# A Nanobody Against the RelE Toxin

The target was an alphaproteobacterial RelE, an addiction module toxin: MAYKIIMSTPLHAVAETPQYLKDCAAAGLTEDERKAIVDSVAGDPRQGVEIRGSGGVRKIRVAGRGKGKSGGYRVMLAYITPHAPVYLLALLSKGDRANFTAAEITGFKALTTAIGQYWRKGQE

The starting binder was a nanobody: DVQLVESGGGLVQPGGSLRLSCAASESIRGILALAWYRQGPGEQRELVAVITSNGTTDYADSVKGRFTISRDNAKNMVYLLMSNLRPEDTAVYYCNRFLGRPWGQGTQVTVSS

Folding the sequences together gives this model.
Amino acid sequence: MAYKIIMSTPLHAVAETPQYLKDCAAAGLTEDERKAIVDSVAGDPRQGVEIRGSGGVRKIRVAGRGKGKSGGYRVMLAYITPHAPVYLLALLSKGDRANFTAAEITGFKALTTAIGQYWRKGQE
Amino acid sequence: DVQLVESGGGLVQPGGSLRLSCAASESIRGILALAWYRQGPGEQRELVAVITSNGTTDYADSVKGRFTISRDNAKNMVYLLMSNLRPEDTAVYYCNRFLGRPWGQGTQVTVSS
């Protein structure tokens, strides 16, 4: 039966945005740590918690470099449609806000709408 | 790494208009979303308006119908046209990538009679 083969594939394409890469550099992530995040997201883009009203932005926790076991980073990602890559939007440190204002959610919704429209054009 | 510099702030009477400018050091064509934020006296910084690379815009409820964000990719500029200004619009206004850091110096807008 082919069901178990389906579980091992497919992976989603992942796009690292300029802001996300800047955040990673500022946080001191190594190439291996960045690759681990990409691999995790590519295998399961629906992990973590979706921000209500954002149109597909999710916040996931990723392990830090082992300092402070409660420490680590949150990655903001956008998973809009299977036909688009999963966008890594930002890396947030432990001290950053956990919640977003209504205005910020509006910004996320505008962003996810634009991503969806761009990739819908590429299908047509 | 793009640098964004705000300008165009000033003192304006209630009901007046003002246009803020944000000059980018590099091409903004590849930037998915650009935004204006503001921080009033004793307040937290808040998103005011966002514009995406394909021209989609959105606004905080407090400014809808009064403010218009635009981008000019050829000139590497982002604008905020503010109309029917109110005293509560008094703030330092910042331009940045949506979710971007760090913040620039901003431009002060003061609305008073």
């Amino acid at each position: 039966m082919a069901y178990k083969i389906i579980m091992s594939t497919p992976l989603h394409a992942v796009a690292e945005t300029p802001q996300y890469l800047k955040d990673c550099a500022a946080a001191g992530l190594t190439e291996d740590e960045r690759k681990a995040i990409v691999d995790s997201v590519a295998g399961d883009p629906r992990q973590g918690v979706e921000i209500r009203g954002s149109g597909g932005v999710r916040k996931i926790r990723v392990a830090g470099r082992g300092k402070g076991k409660s420490g680590g980073y949150r990655v903001m990602l956008a998973y809009i449609t299977p036909h688009a890559p999963v966008y890594l939007l930002a890396l947030l440190s432990k001290g950053d806000r956990a919640n977003f204002t209504a205005a910020e959610i509006t910004g996320f919704k505008a962003l996810t709408t634009a991503i969806g429209q761009y990739w819908r054009k590429g299908q047509e | 790494d793009v640098q964004l510099v705000e300008s165009g702030g000033g003192l304006v009477q209630p009901g007046g208009s003002l246009r803020l400018s944000c000059a980018a050091s590099e091409s903004i064509r590849g930037i998915l979303a650009l935004a204006w934020y503001r921080q009033g006296p004793g307040e937290q910084r808040e998103l005011v308006a966002v514009i995406t690379s394909n021209g989609t815009t959105d606004y905080a409820d407090s400014v809808k119908g009064r403010f218009t964000i635009s981008r000019d990719n050829a000139k590497n500029m982002v604008y905020l046209l503010m109309s029917n200004l109110r005293p509560e619009d008094t703030a330092v206004y910042y331009c940045n990538r949506f979710l971007g850091r760090p913040w620039g110096q901003g431009t002060q807008v003061t609305v008073s009679s």

The site comprised a helical stretch of the target from Ala102 to Ala114, the helical residues Gln19, Lys22 and Asp23, and Leu89 on a strand. Numbering is sequential along each chain and follows no antibody scheme.

Every structure and outcome here reflects a model's prediction, not a laboratory measurement. Each variant was made from, and compared with, the current lead, initially the starting binder.

## 1. Gly100 to His, Pro102 to Trp

According to the model, Gly100 to His with Pro102 to Trp decreased binding. These CDR3 residues had only grazed target Gln19 and Lys22, respectively. The variant could not be placed reliably, perhaps because losing glycine and proline reshaped the loop.

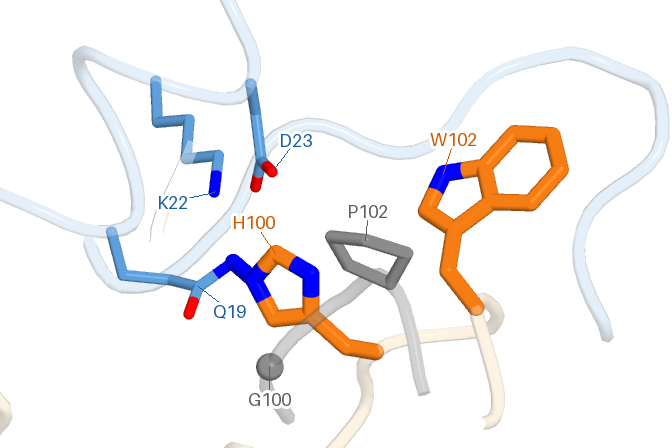
Gly100 to His and Pro102 to Trp, with old side chains gray, new ones orange, and target Gln19, Lys22 and Asp23 blue. Each close-up shows one of several predicted models, with close polar atoms joined by dashes; the description keeps to bonds found in a majority of the models.

## 2. Asn54 to Tyr, Gly100 to Val

The binder bearing Asn54 to Tyr and Gly100 to Val was predicted to engage less tightly than the current lead. Asn54 had rested against target Ala114, and Gly100 lay near target Gln19. Both mutations added bulk, but no dependable pose showed whether that mattered.

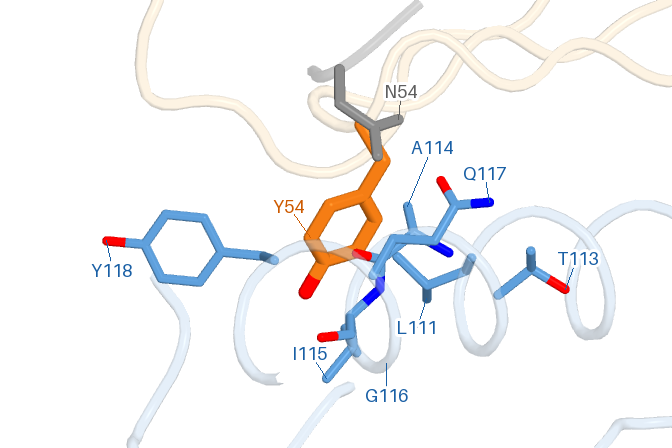
Asn54 to Tyr, laid onto the earlier pose, near target Ala114 and Gln117.

## 3. Asn54 to Arg, Leu99 to Val

Against the current lead, Asn54 to Arg with Leu99 to Val lost heavily on predicted binding. Leu99 had leaned on target Phe108, which the shorter valine may have struggled to reach. The geometry was uncertain, and the arginine could also have contributed.

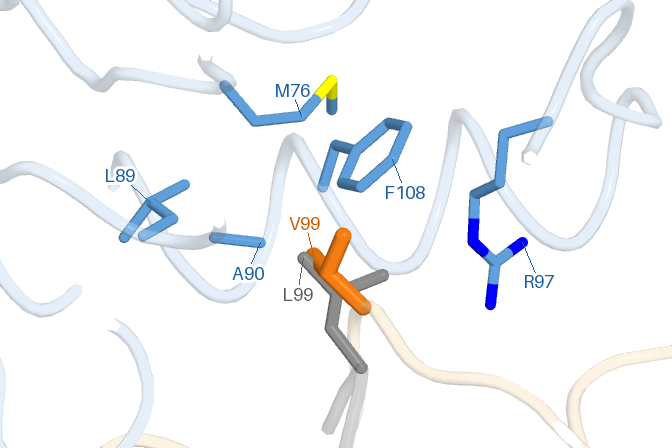
Leu99 to Val near target Leu89, Ala90 and Phe108.

## 4. Ala33 to Leu, Phe98 to Tyr

With Ala33 to Leu and Phe98 to Tyr, computed affinity diminished. Ala33 had skimmed target Leu111, while Phe98 covered target Gly107 and Phe108. No reliable pose emerged, so crowding by leucine or burial of the tyrosine hydroxyl remained conjectures.

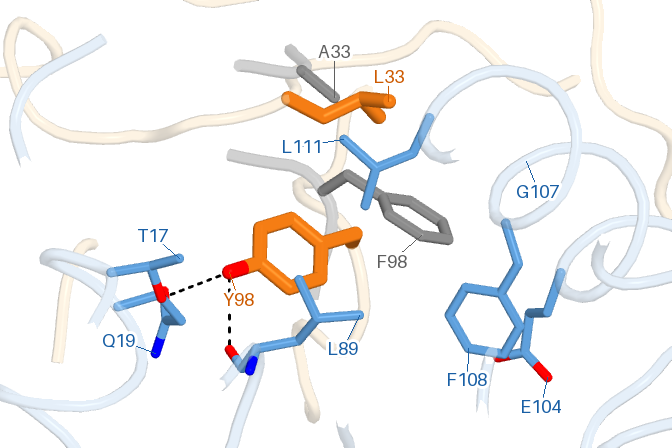
Ala33 to Leu and Phe98 to Tyr near target Gly107, Phe108 and Leu111.

## 5. Ala33 to Val, Thr57 to Ala

When it came to Ala33 to Val with Thr57 to Ala, predicted binding improved. Val33 settled against target Gly107 and Leu111, plausibly filling space that alanine left open, while position 57 made no lasting contact before or after. Binder Phe98 gained target Glu104, although Leu32 lost target Tyr87, and Thr52 and Asn54 lost target Ala114. Both mutations were carried forward.

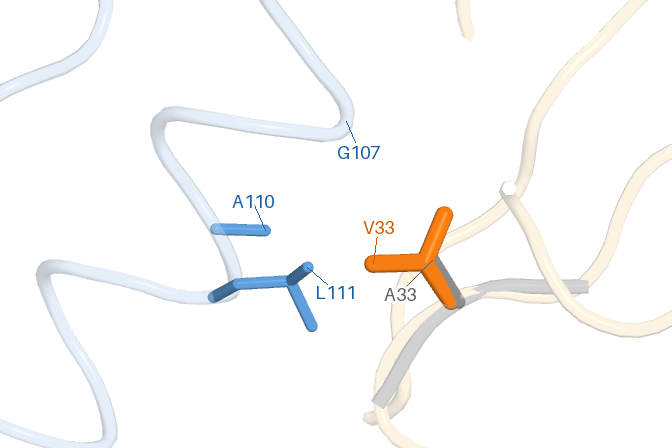
Ala33 to Val, with the old binder laid onto the new pose, near target Gly107, Ala110 and Leu111.

## 6. Leu99 to Ile, Arg101 to His

Leu99 to Ile with Arg101 to His sent modelled binding sharply down. Leu99 had met target Phe108, and the Arg101 backbone had hydrogen-bonded to target Gln19 and Lys22. The variant's placement was unresolved, but isoleucine, like valine, branches near the backbone, which may suit position 99 poorly.

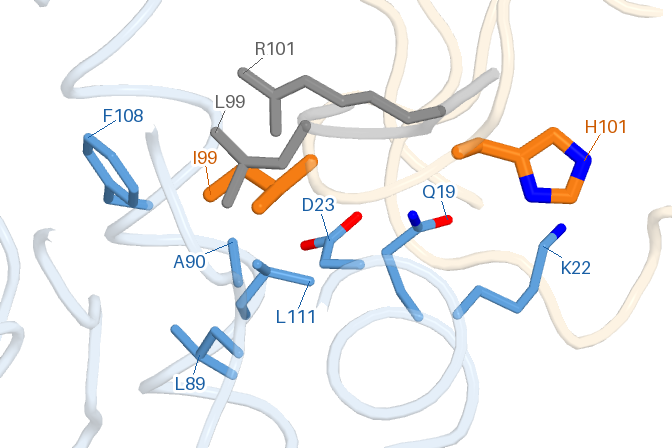
Leu99 to Ile and Arg101 to His, laid onto the earlier pose, near target Gln19, Lys22 and Phe108.

## 7. Leu32 to Pro, Arg101 to Gly

According to the model, Leu32 to Pro with Arg101 to Gly left binding essentially unaffected. Proline kept leucine's contacts with target Leu111 and Ala114. Glycine lost the backbone hydrogen bond to target Lys22 but kept that to Gln19, suggesting that arginine's side chain was dispensable. The current lead stood.

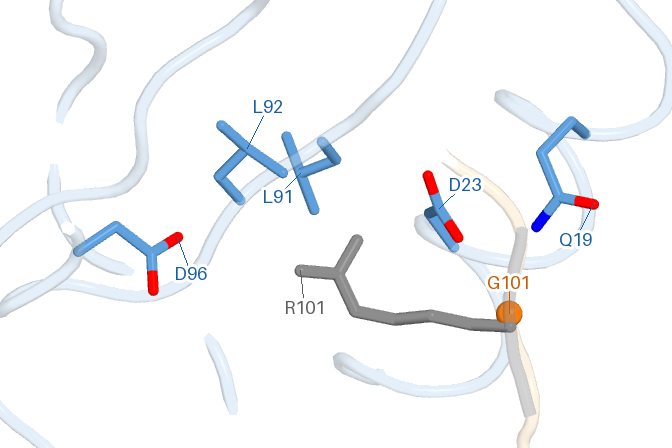
Arg101 to Gly near target Gln19 and Asp23.

## 8. Leu32 to Ile, Gly100 to Ala

The binder bearing Leu32 to Ile and Gly100 to Ala was predicted to engage far more tightly. In CDR1, Ile32 retained target Leu111 and Ala114 and added Ala110, suggesting a closer fit to this nonpolar helix face. Ala100, like glycine, only brushed target Gln19. This variant became the current lead.

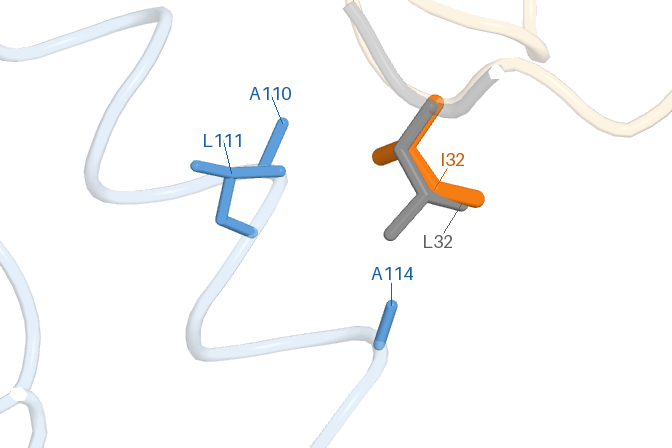
Leu32 to Ile near target Ala110, Leu111 and Ala114.

## 9. Val50 to His, Asp58 to Tyr

Against the current lead, Val50 to His with Asp58 to Tyr lost on predicted binding. In CDR2, His50 kept valine's contact with target Thr106 and added hydrogen bonds to it and to the target backbone at Ala103 and Gly107. Tyr58, however, lacked aspartate's hydrogen bond to Thr106. Binder Ile32 and Thr52 also lost target Ala110, and Val33 lost target Gly107, so the larger rings may have disturbed nearby packing.

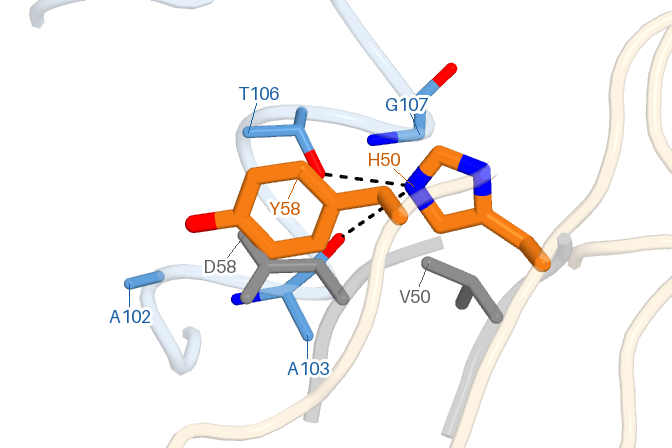
Val50 to His and Asp58 to Tyr near target Ala103, Thr106 and Gly107.

## 10. Tyr59 to Asn, Phe98 to Trp

With Tyr59 to Asn and Phe98 to Trp, computed affinity diminished greatly. Trp98 touched target Glu104, Gly107, Phe108 and Leu111, as phenylalanine had, and position 59 still grazed target Ala103. The contacts did not explain the loss, though the larger ring may have fitted less well.

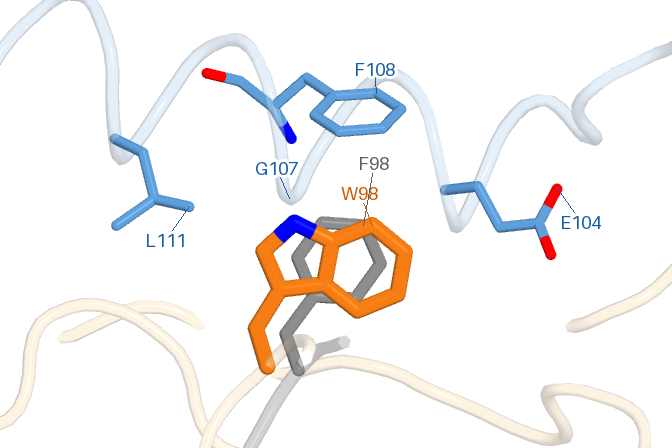
Phe98 to Trp near target Glu104, Gly107, Phe108 and Leu111.

## 11. Ile32 to Val, Val33 to Ile

As for Ile32 to Val with Val33 to Ile, predicted binding became much worse. Val32 lost target Ala110 and scarcely reached Leu111 and Ala114, while Ile33 traded target Gly107 for Ala110. Binder Val50, Thr52 and Asp58 also shed contacts. Composition was unchanged, so the placement of nonpolar bulk apparently mattered.

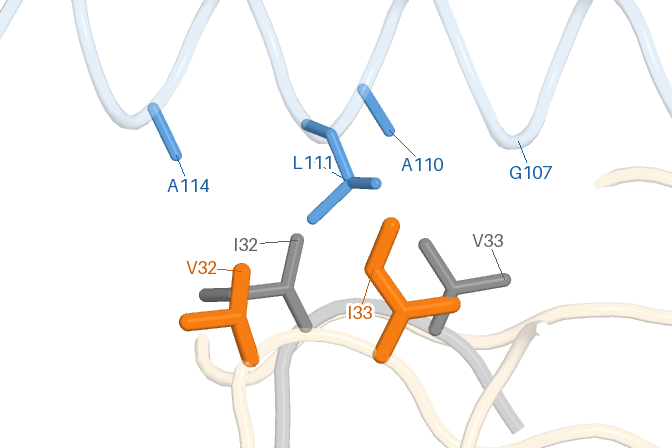
Ile32 to Val and Val33 to Ile near target Gly107, Ala110, Leu111 and Ala114.

## 12. Tyr59 to Trp, Arg101 to Gln

Tyr59 to Trp with Arg101 to Gln left modelled binding roughly flat. Position 59 stayed at the fringe of target Ala103. Gln101 kept the backbone bond to target Gln19 and added a hydrogen bond to target Asp23, while binder Leu99 reached target Ala90. These additions brought no evident benefit, and neither mutation was kept.

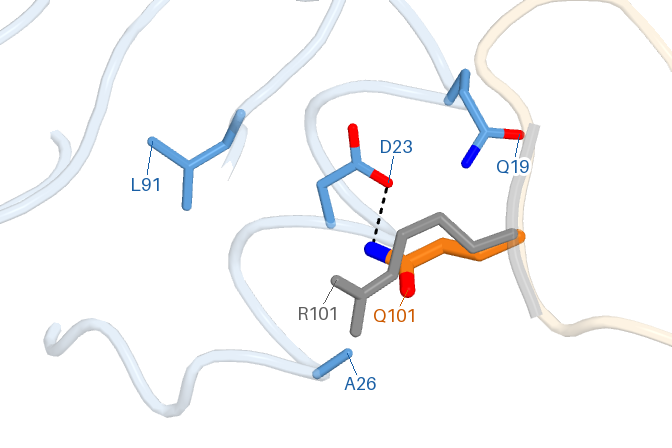
Arg101 to Gln near target Gln19 and Asp23.

## 13. Val33 to Ala, Ala100 to Gly

According to the model, Val33 to Ala with Ala100 to Gly greatly decreased binding. Ala33 lost target Gly107 and hardly met Leu111, while position 100 still skimmed target Gln19. Binder Ile32 lost target Ala110 and Ala114, and Val50 lost target Thr106, suggesting that Val33 had helped seat its neighbours. New hydrogen bonds to target Gln117 and Lys22 did not compensate.

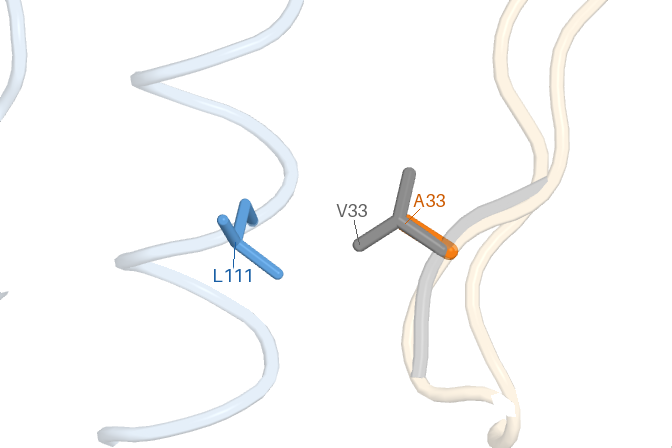
Val33 to Ala, with the old binder laid onto the new pose, near target Leu111.

## 14. Tyr59 to Asp, Phe98 to Gln

The binder bearing Tyr59 to Asp and Phe98 to Gln was predicted to engage far less tightly. Tyr59 had been peripheral, whereas Phe98 spanned the target helix from Glu104 to Leu111. Polar glutamine probably replaced that ring poorly, although no trustworthy pose confirmed it.

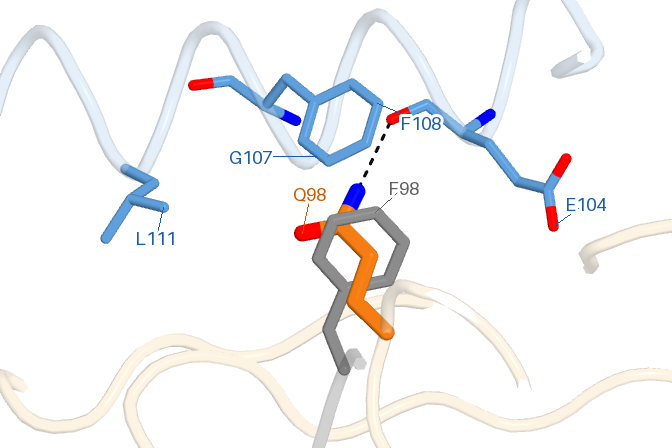
Phe98 to Gln near target Glu104, Gly107, Phe108 and Leu111.

## 15. Phe98 to Leu, Arg101 to Asn

Against the current lead, Phe98 to Leu with Arg101 to Asn lost by a wide margin on predicted binding. The complex could not be modelled with confidence. Position 101, whose backbone bonded to target Gln19, had tolerated other mutations, so suspicion fell on losing the flat ring over target Gly107.

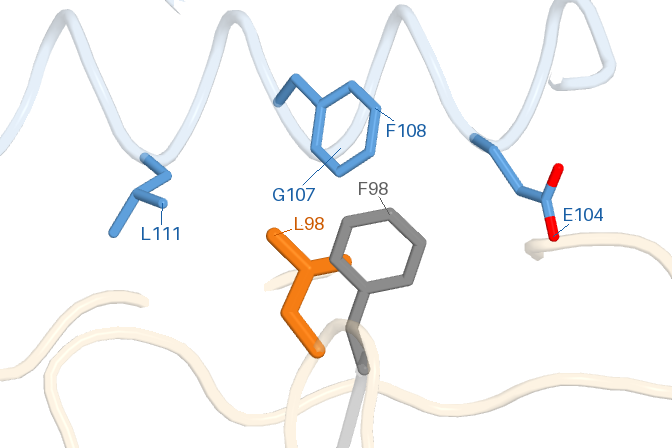
Phe98 to Leu near target Glu104, Gly107, Phe108 and Leu111.

## 16. Asp58 to Lys, Leu99 to Met

With Asp58 to Lys and Leu99 to Met, computed affinity diminished. Lys58 still touched target Ala103 and Thr106 but, like the earlier tyrosine, lacked the hydrogen bond to Thr106, a possible cause. Met99 preserved the contact with target Phe108.

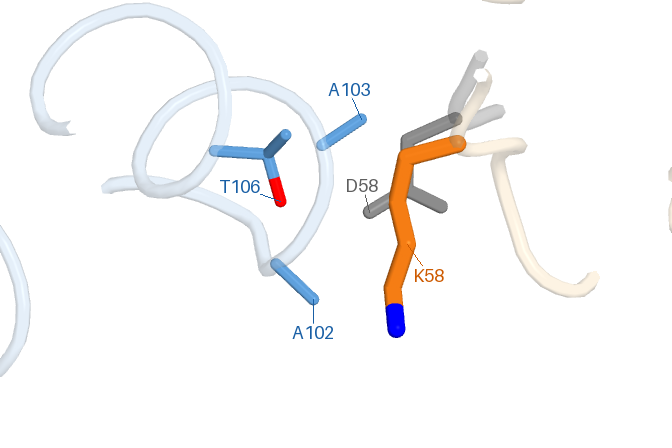
Asp58 to Lys near target Ala102, Ala103 and Thr106.

## 17. Asn54 to Asp, Ala100 to Gly

When it came to Asn54 to Asp with Ala100 to Gly, predicted binding stayed about where it was. Position 54 remained without stable contact, and position 100 still grazed target Gln19. The current lead stood. This tolerance of glycine pointed to Ile32 for the gain in variant 8, and to the removal of Val33 for the loss in variant 13.

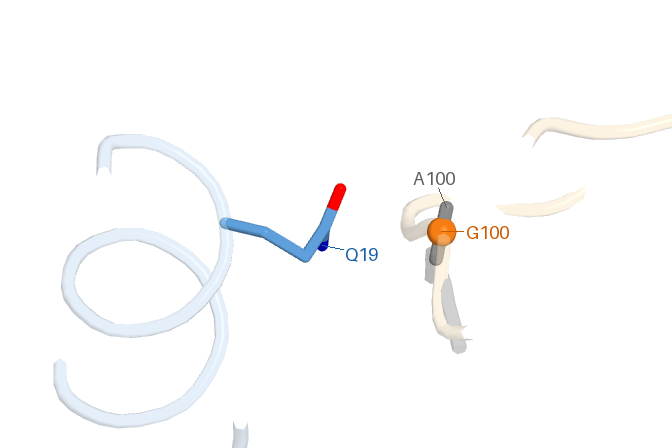
Ala100 to Gly near target Gln19.

## What the Target Wanted

Variant 8 was the best design, predicted to bind far better than the start, with a moderately confident interface. It carried Leu32 to Ile, Ala33 to Val, Thr57 to Ala and Gly100 to Ala: DVQLVESGGGLVQPGGSLRLSCAASESIRGIIVLAWYRQGPGEQRELVAVITSNGTADYADSVKGRFTISRDNAKNMVYLLMSNLRPEDTAVYYCNRFLARPWGQGTQVTVSS

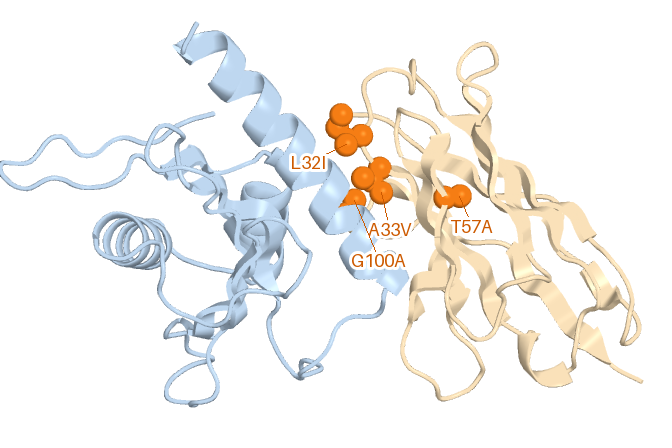
The final complex, with the target pale blue, the binder pale orange, and side chains differing from the start as orange spheres.

The predictions favored closely fitted nonpolar side chains along the target helix from Gly107 to Ala114: isoleucine at binder position 32, valine at 33, phenylalanine at 98 and leucine at 99. Beside target Thr106, they favored the binder's compact Val50 and hydrogen-bonding Asp58. Binder position 101 appeared to act through its backbone, accepting glycine or glutamine, and position 100 accepted glycine or alanine.

Because mutations came in pairs, these individual preferences remained inferences. Within that limit, the predictions argued against replacing Phe98 or Leu99, resizing Val33, or pursuing extra hydrogen bonds at the expense of packing against the helix.